Tuning a nanobody against an Aeromonadaceae heat-shock protein

Target heat-shock protein: MKKSFAVLLTVLLAGCSAGEQQDSMSAGTEVMTVTVGPQQADCVGVGPMKCLVVDGQLFYDRISGFEFEPGYQQTLQIERRQRFTPDNAPADASLYQYRLLQVLGKQKVMP

Starting nanobody: QVQLQESGGGLVQPGGSLRLSCAASGRIPNTLSASWFRQAPGKEREFVAVAHWSSGSTFYADSVQGRFTVSRDDAKNTVYLQMNSLKPEDTAVYYCAIVEQVNRLGSQNYWGQGTQVTVSA

The two are predicted to dock like this:
């Protein structure tokens, strides 16, 4: 009967680790709809670099799982997840990661 | 719209120094980075240096490391390139570029018109 209290010491240790993971995940995840243009554009980089045009602006990141196709405008549902805060990011690291969830539309754009 | 203009170029002898400035015609409120590029006749434009606004970090091409220094004045939103120990192979038109974040995802580039640097005896 009293030997059950020896297990209570392990419960105290388990409680400490669960909280930190919740806060980081809930703060940095967002789903959004964006339009990717039919052409990439030159962007500024150490070497020659092309960027996606997302909602009419240069997009300096990647969308994991997305295949760019020249000549098509695509409407995407994407997930943005925070990888780093400004305080803990490696130099030159993106603060966010972007992932394709679904292609909502794809339209050929005539020249 | 906002335009960039480089200044401070000119003719200098080998071993000499020049300081380039990159001035904007208006405000660029959310600058992410400012960079210097150069293009010599008959060559591709190449990277020279970058200053990151938020972190303050800088990065240089190997060919200019230790000779060139990029700096900025936050109050004036102005970028400088100090060029020391100049060599004939530094002869090029020098361009500045600024990357501004314009919304949650998107950025915009601004390019200058260039300033000529000539290093010859």

The site combines strands and loops. The nanobody's framework and CDR2 cover the target's Val44 and Val46, and CDR2 also reaches target Asp92. CDR3 runs along target Gln57 to Tyr60, meeting a hydrophobic patch around Met32 and a charged spot at Glu30.

All structures and outcomes here are computed predictions, plausible but untested by experiment. Numbering is sequential along each chain, and every mutation is in the nanobody. Each trial is compared with the working design, the best so far.

1. What does V102T + N103S do? In CDR3, Val102 packs against target Gln57, which Asn103 only grazes. Result: the variant ranks lower. Thr102 hydrogen-bonds to that glutamine, while Ser103 stays marginal. The new bond may not repay the cost of stripping water from polar groups.

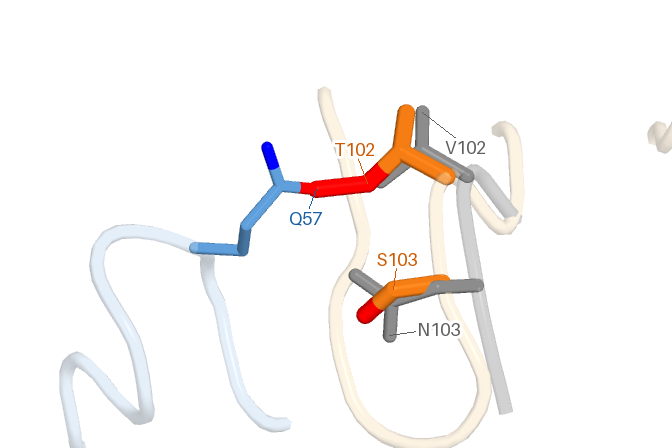
V102T + N103S beside target Gln57, with old side chains gray, new ones orange and target residues blue. Only one of the repeated predictions is pictured each time, with dashes for its possible hydrogen bonds; only those that persist from model to model count as bonds in the text.

2. How does F59S + G106H fare? Phe59 in CDR2 rests on target Val46, and Gly106 in CDR3 skims target Gln57 and Leu58. Result: computed binding drops sharply, with no reliable pose from which to read contacts. Serine gives up a hydrophobic ring, and histidine may crowd the loop.

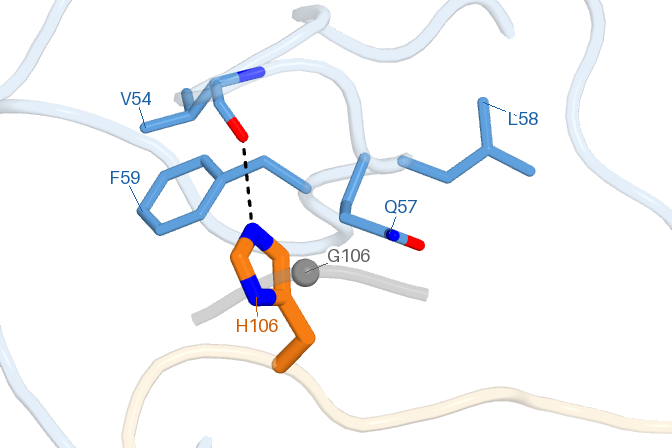
G106H near target Val54, Gln57, Leu58 and Phe59.

3. What about G106A + S107N? Next to the lightly touching Gly106, Ser107 forms a backbone-to-backbone hydrogen bond with target Leu58 and packs against target Tyr60. Result: this pair ranks far lower, its placement uncertain. Either larger side chain could disturb the close approach that backbone pairing needs.

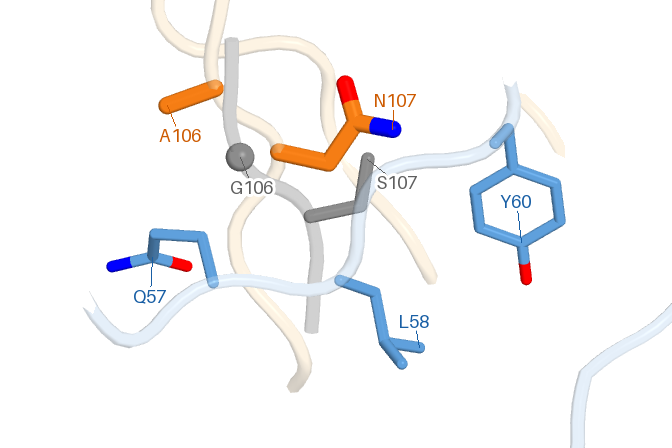
G106A + S107N with target Gln57, Leu58 and Tyr60.

4. What happens with H52F + N109I? His52 in CDR2 hydrogen-bonds to target Asp92. Asn109 in CDR3 hydrogen-bonds to the target's Tyr60 and Asp42 backbone, and packs against its Val44 and Leu58. Result: computed binding goes up, and this becomes the working design. Phe52 lies against target Val46 and Asp92, and Ile109 against target Cys43 and Leu58. In the framework, Phe37 gains target Gly47 and Pro48, and Phe47 also picks up that glycine, while CDR3's Ala97 and Val99 lose target Val44. Hydrophobic packing seems to outweigh the lost hydrogen bonds, though neither mutation can be credited alone.

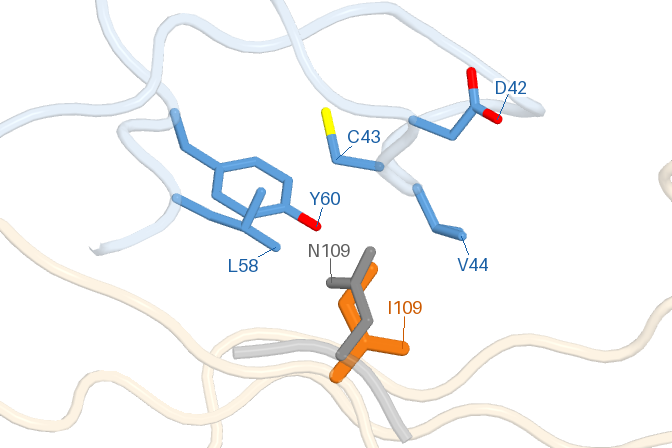
N109I among target Asp42, Cys43, Val44, Leu58 and Tyr60.

5. How does CDR2 respond to S57P + F59R? Its Ser57 touches target Ala91, and its Phe59 now contacts target Val46 and Asp92. Result: the variant ranks much lower and has no dependable pose. Arginine could in principle pair with aspartate, but it is a poor cover for valine, and proline may distort the backbone.

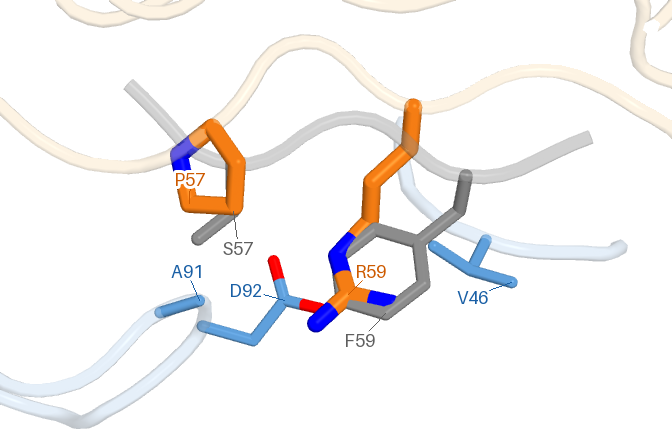
S57P + F59R near target Val46, Ala91 and Asp92.

6. What comes of F59Y + S107G? The nanobody's Phe59 sits on target Val46 and Asp92, and its Ser107 lies along target Leu58 and Tyr60. Result: computed binding falls steeply, and the docking is unresolved. The added hydroxyl may not fit, or glycine may loosen the paired backbone.

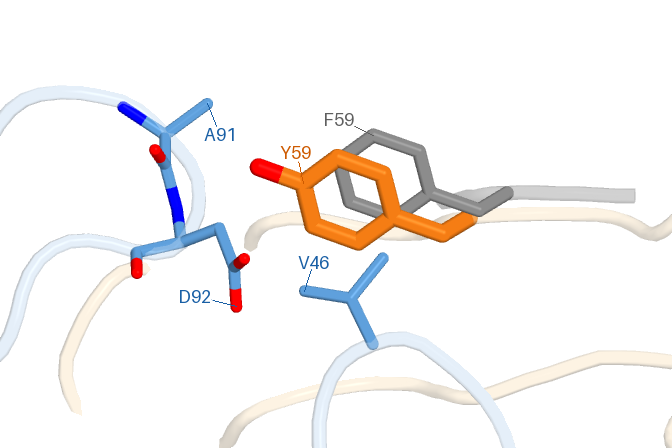
F59Y beside target Val46, Ala91 and Asp92.

7. Where does F52L + R104M lead? Phe52 covers target Val46 and Asp92. Arg104 in CDR3 makes a salt bridge with target Glu30, though it is also near the like-charged target Arg80. Result: the pair ranks far lower, without a credible pose. Methionine removes the repulsion but also the salt bridge, and leucine offers less packing surface; either loss could matter.

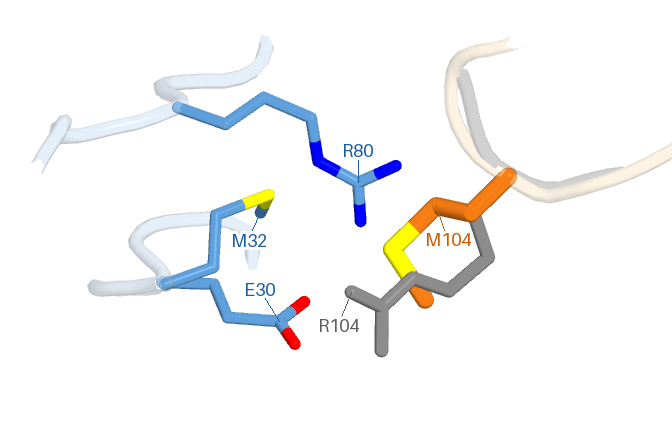
R104M with target Glu30, Met32 and Arg80.

8. What is the effect of R104G + S107V? Arg104 pairs with target Glu30, and Ser107 with the backbone of target Leu58. Result: computed binding goes down a long way, leaving contacts uncertain. Glycine cannot keep the salt bridge, and branched valine may sit awkwardly against target Tyr60.

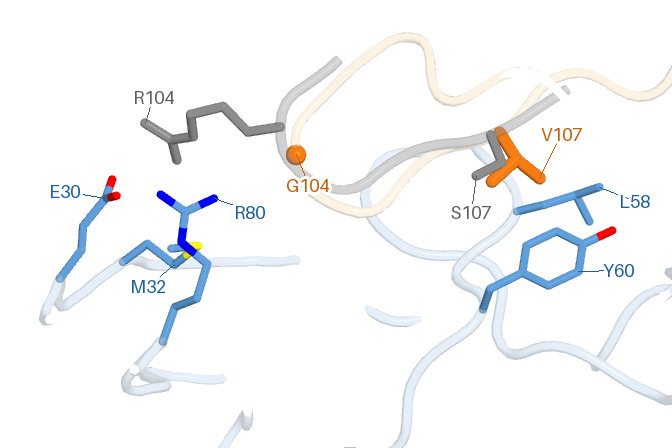
R104G + S107V laid onto the earlier design's pose, with target Glu30, Met32, Leu58, Tyr60 and Arg80.

9. How about F52W + V99A? Phe52 contacts target Val46 and Asp92, while Val99 in CDR3 leans on target Tyr60. Result: the design ranks much lower, and no clear pose emerges. Tryptophan may be too broad for its spot, and alanine may leave a gap beside the tyrosine.

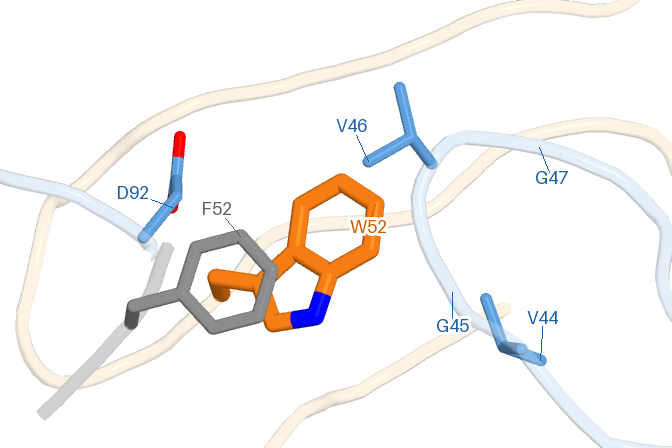
F52W near target Val44, Gly45, Val46, Gly47 and Asp92.

10. What does L105F + I109F bring? In CDR3, Leu105 nestles against the target's Met32, Phe59 and Tyr98, and Ile109 against its Cys43 and Leu58. Result: a large drop in computed binding, with no trustworthy placement. Both positions stay hydrophobic, so the shape or bulk of the rings is the likely problem.

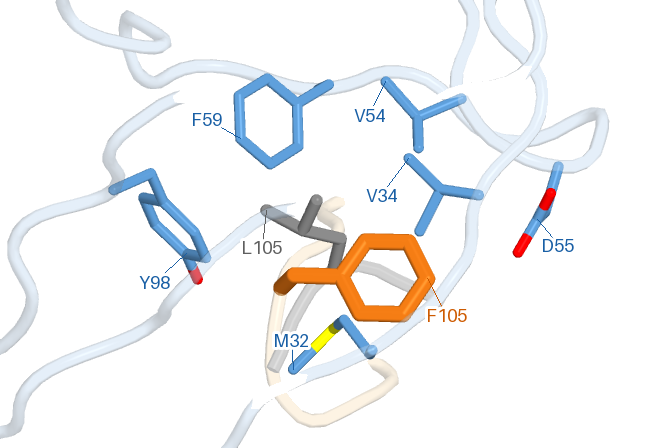
L105F among target Met32, Val34, Val54, Asp55, Phe59 and Tyr98.

11. How does S55N + L105R compare? Ser55 in CDR2 brushes target Pro90, Ala91 and Asp92, and Leu105 occupies the patch around target Met32. Result: it ranks far below the working design, its pose undetermined. Burying a charge in a hydrophobic patch is probably costly, although asparagine may contribute.

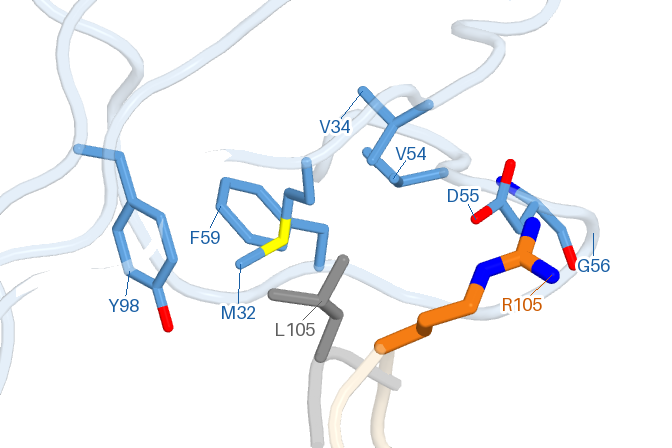
L105R laid onto the earlier design's pose, with target Met32, Val34, Val54, Asp55, Gly56, Phe59 and Tyr98.

12. What follows from R104S + I109Q? Arg104 supplies the salt bridge to target Glu30, and Ile109 packs on target Cys43 and Leu58. Result: computed binding is much weaker, with no settled pose. Losing the charge pair may be enough. Polarity alone is a doubtful explanation at 109, since the starting design docks with asparagine there.

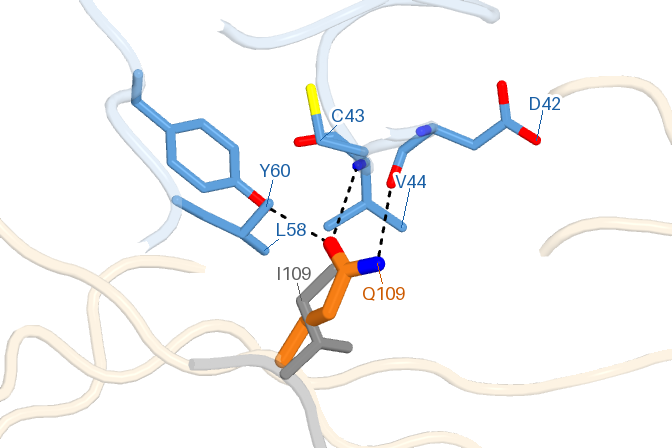
I109Q among target Asp42, Cys43, Val44, Leu58 and Tyr60.

13. How does F59L + L105W perform? The nanobody's Phe59 contacts target Val46 and Asp92, while its Leu105 meets the target's Met32, Phe59 and Tyr98. Result: the variant ranks far lower and cannot be placed reliably. Tryptophan may overfill the patch, and leucine may cover the valine less well than a ring does.

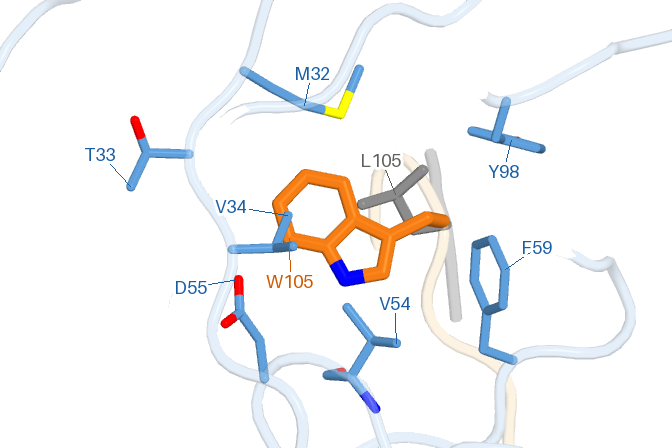
L105W with target Met32, Thr33, Val34, Val54, Asp55, Phe59 and Tyr98.

14. What happens with S57Y + I109V? Ser57 touches target Ala91, and Ile109 touches target Cys43 and Leu58. Result: computed binding declines steeply, and the pose is doubtful. Valine trims just one carbon, which makes the bulky tyrosine a suspect, but the contacts do not settle the cause.

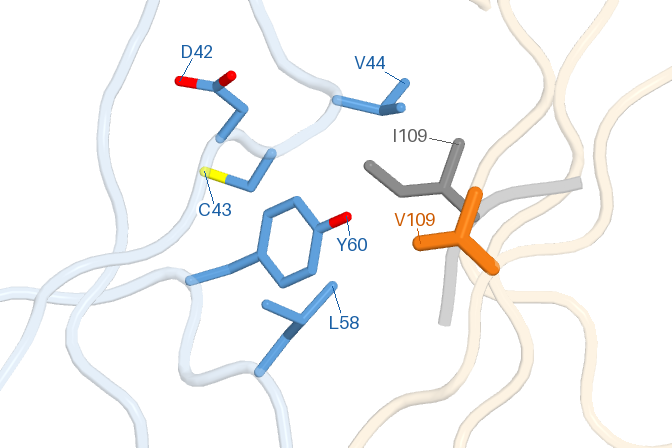
I109V beside target Asp42, Cys43, Val44, Leu58 and Tyr60.

15. What does F52Y + R104D do? Phe52 rests on target Val46 and Asp92, and Arg104 sits between target Glu30 and Arg80. Result: this pair ranks much lower, with no convincing pose. Aspartate might suit the target's arginine but would likely repel its glutamate, and the tyrosine hydroxyl may add a further cost.

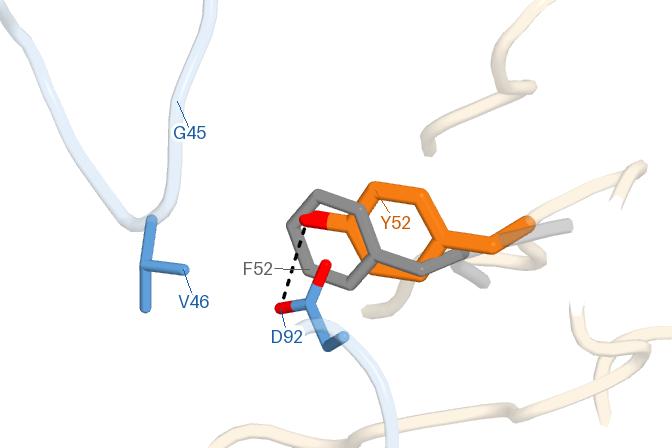
F52Y near target Gly45, Val46 and Asp92.

16. How does L32K + S54R fare? Leu32 in CDR1 has no consistent target contact, and Ser54 in CDR2 only grazes target Pro86. Result: computed binding goes up greatly, making this the working design. Arg54 hydrogen-bonds to the backbone of target Ala91 and Ala93 and packs against target Leu95, while Lys32 just brushes target Tyr60. Target Ala91 now packs against the nanobody's Ser55 instead of its Ser57. Arginine's long reach and hydrogen-bond donors suit a loop's exposed carbonyls, so it is the likelier contributor, though it is never tested alone.

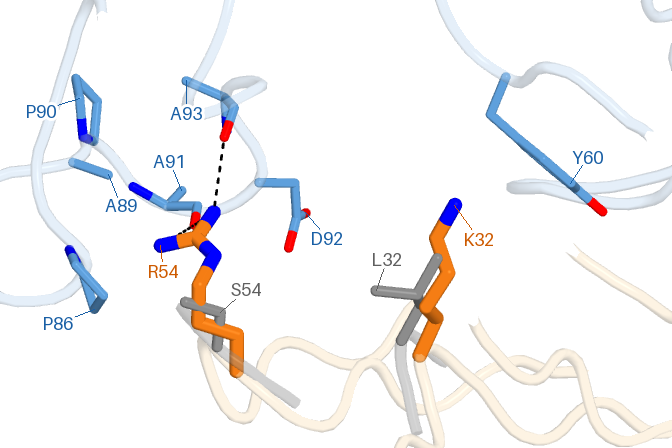
L32K + S54R with target Tyr60, Pro86, Ala89, Pro90, Ala91, Asp92 and Ala93.

The best design overall carries L32K + H52F + S54R + N109I. It ranks far higher than the start and has a confidently predicted interface.

Final nanobody: QVQLQESGGGLVQPGGSLRLSCAASGRIPNTKSASWFRQAPGKEREFVAVAFWRSGSTFYADSVQGRFTVSRDDAKNTVYLQMNSLKPEDTAVYYCAIVEQVNRLGSQIYWGQGTQVTVSA

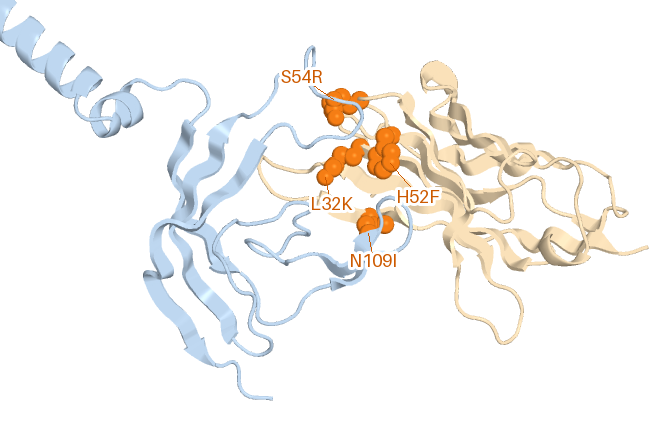
The whole final complex, with the target pale blue, the nanobody pale orange and the changed side chains as orange spheres.

So what does this target want? The predictions favor aromatic cover over the target's Val44 to Pro48 stretch, supplied by the nanobody's Phe37, Phe47, Phe52, Phe59 and Trp111. In CDR3 they favor medium-sized aliphatic side chains: Val99 on target Tyr60, Leu105 in the patch around target Met32, and Ile109 on target Cys43 and Leu58.

The favored polar anchors are Arg104 against target Glu30, a small Ser107 whose backbone pairs with target Leu58, and a long hydrogen-bond donor, Arg54, reaching the backbone of target Ala91 and Ala93.

The predictions argue against removing the positive charge at nanobody position 104, adding bulk or charge at 105, altering Gly106 or Ser107, and replacing Phe52 or Phe59, even with tyrosine. Since every trial changes two residues, these preferences are inferences from pairs.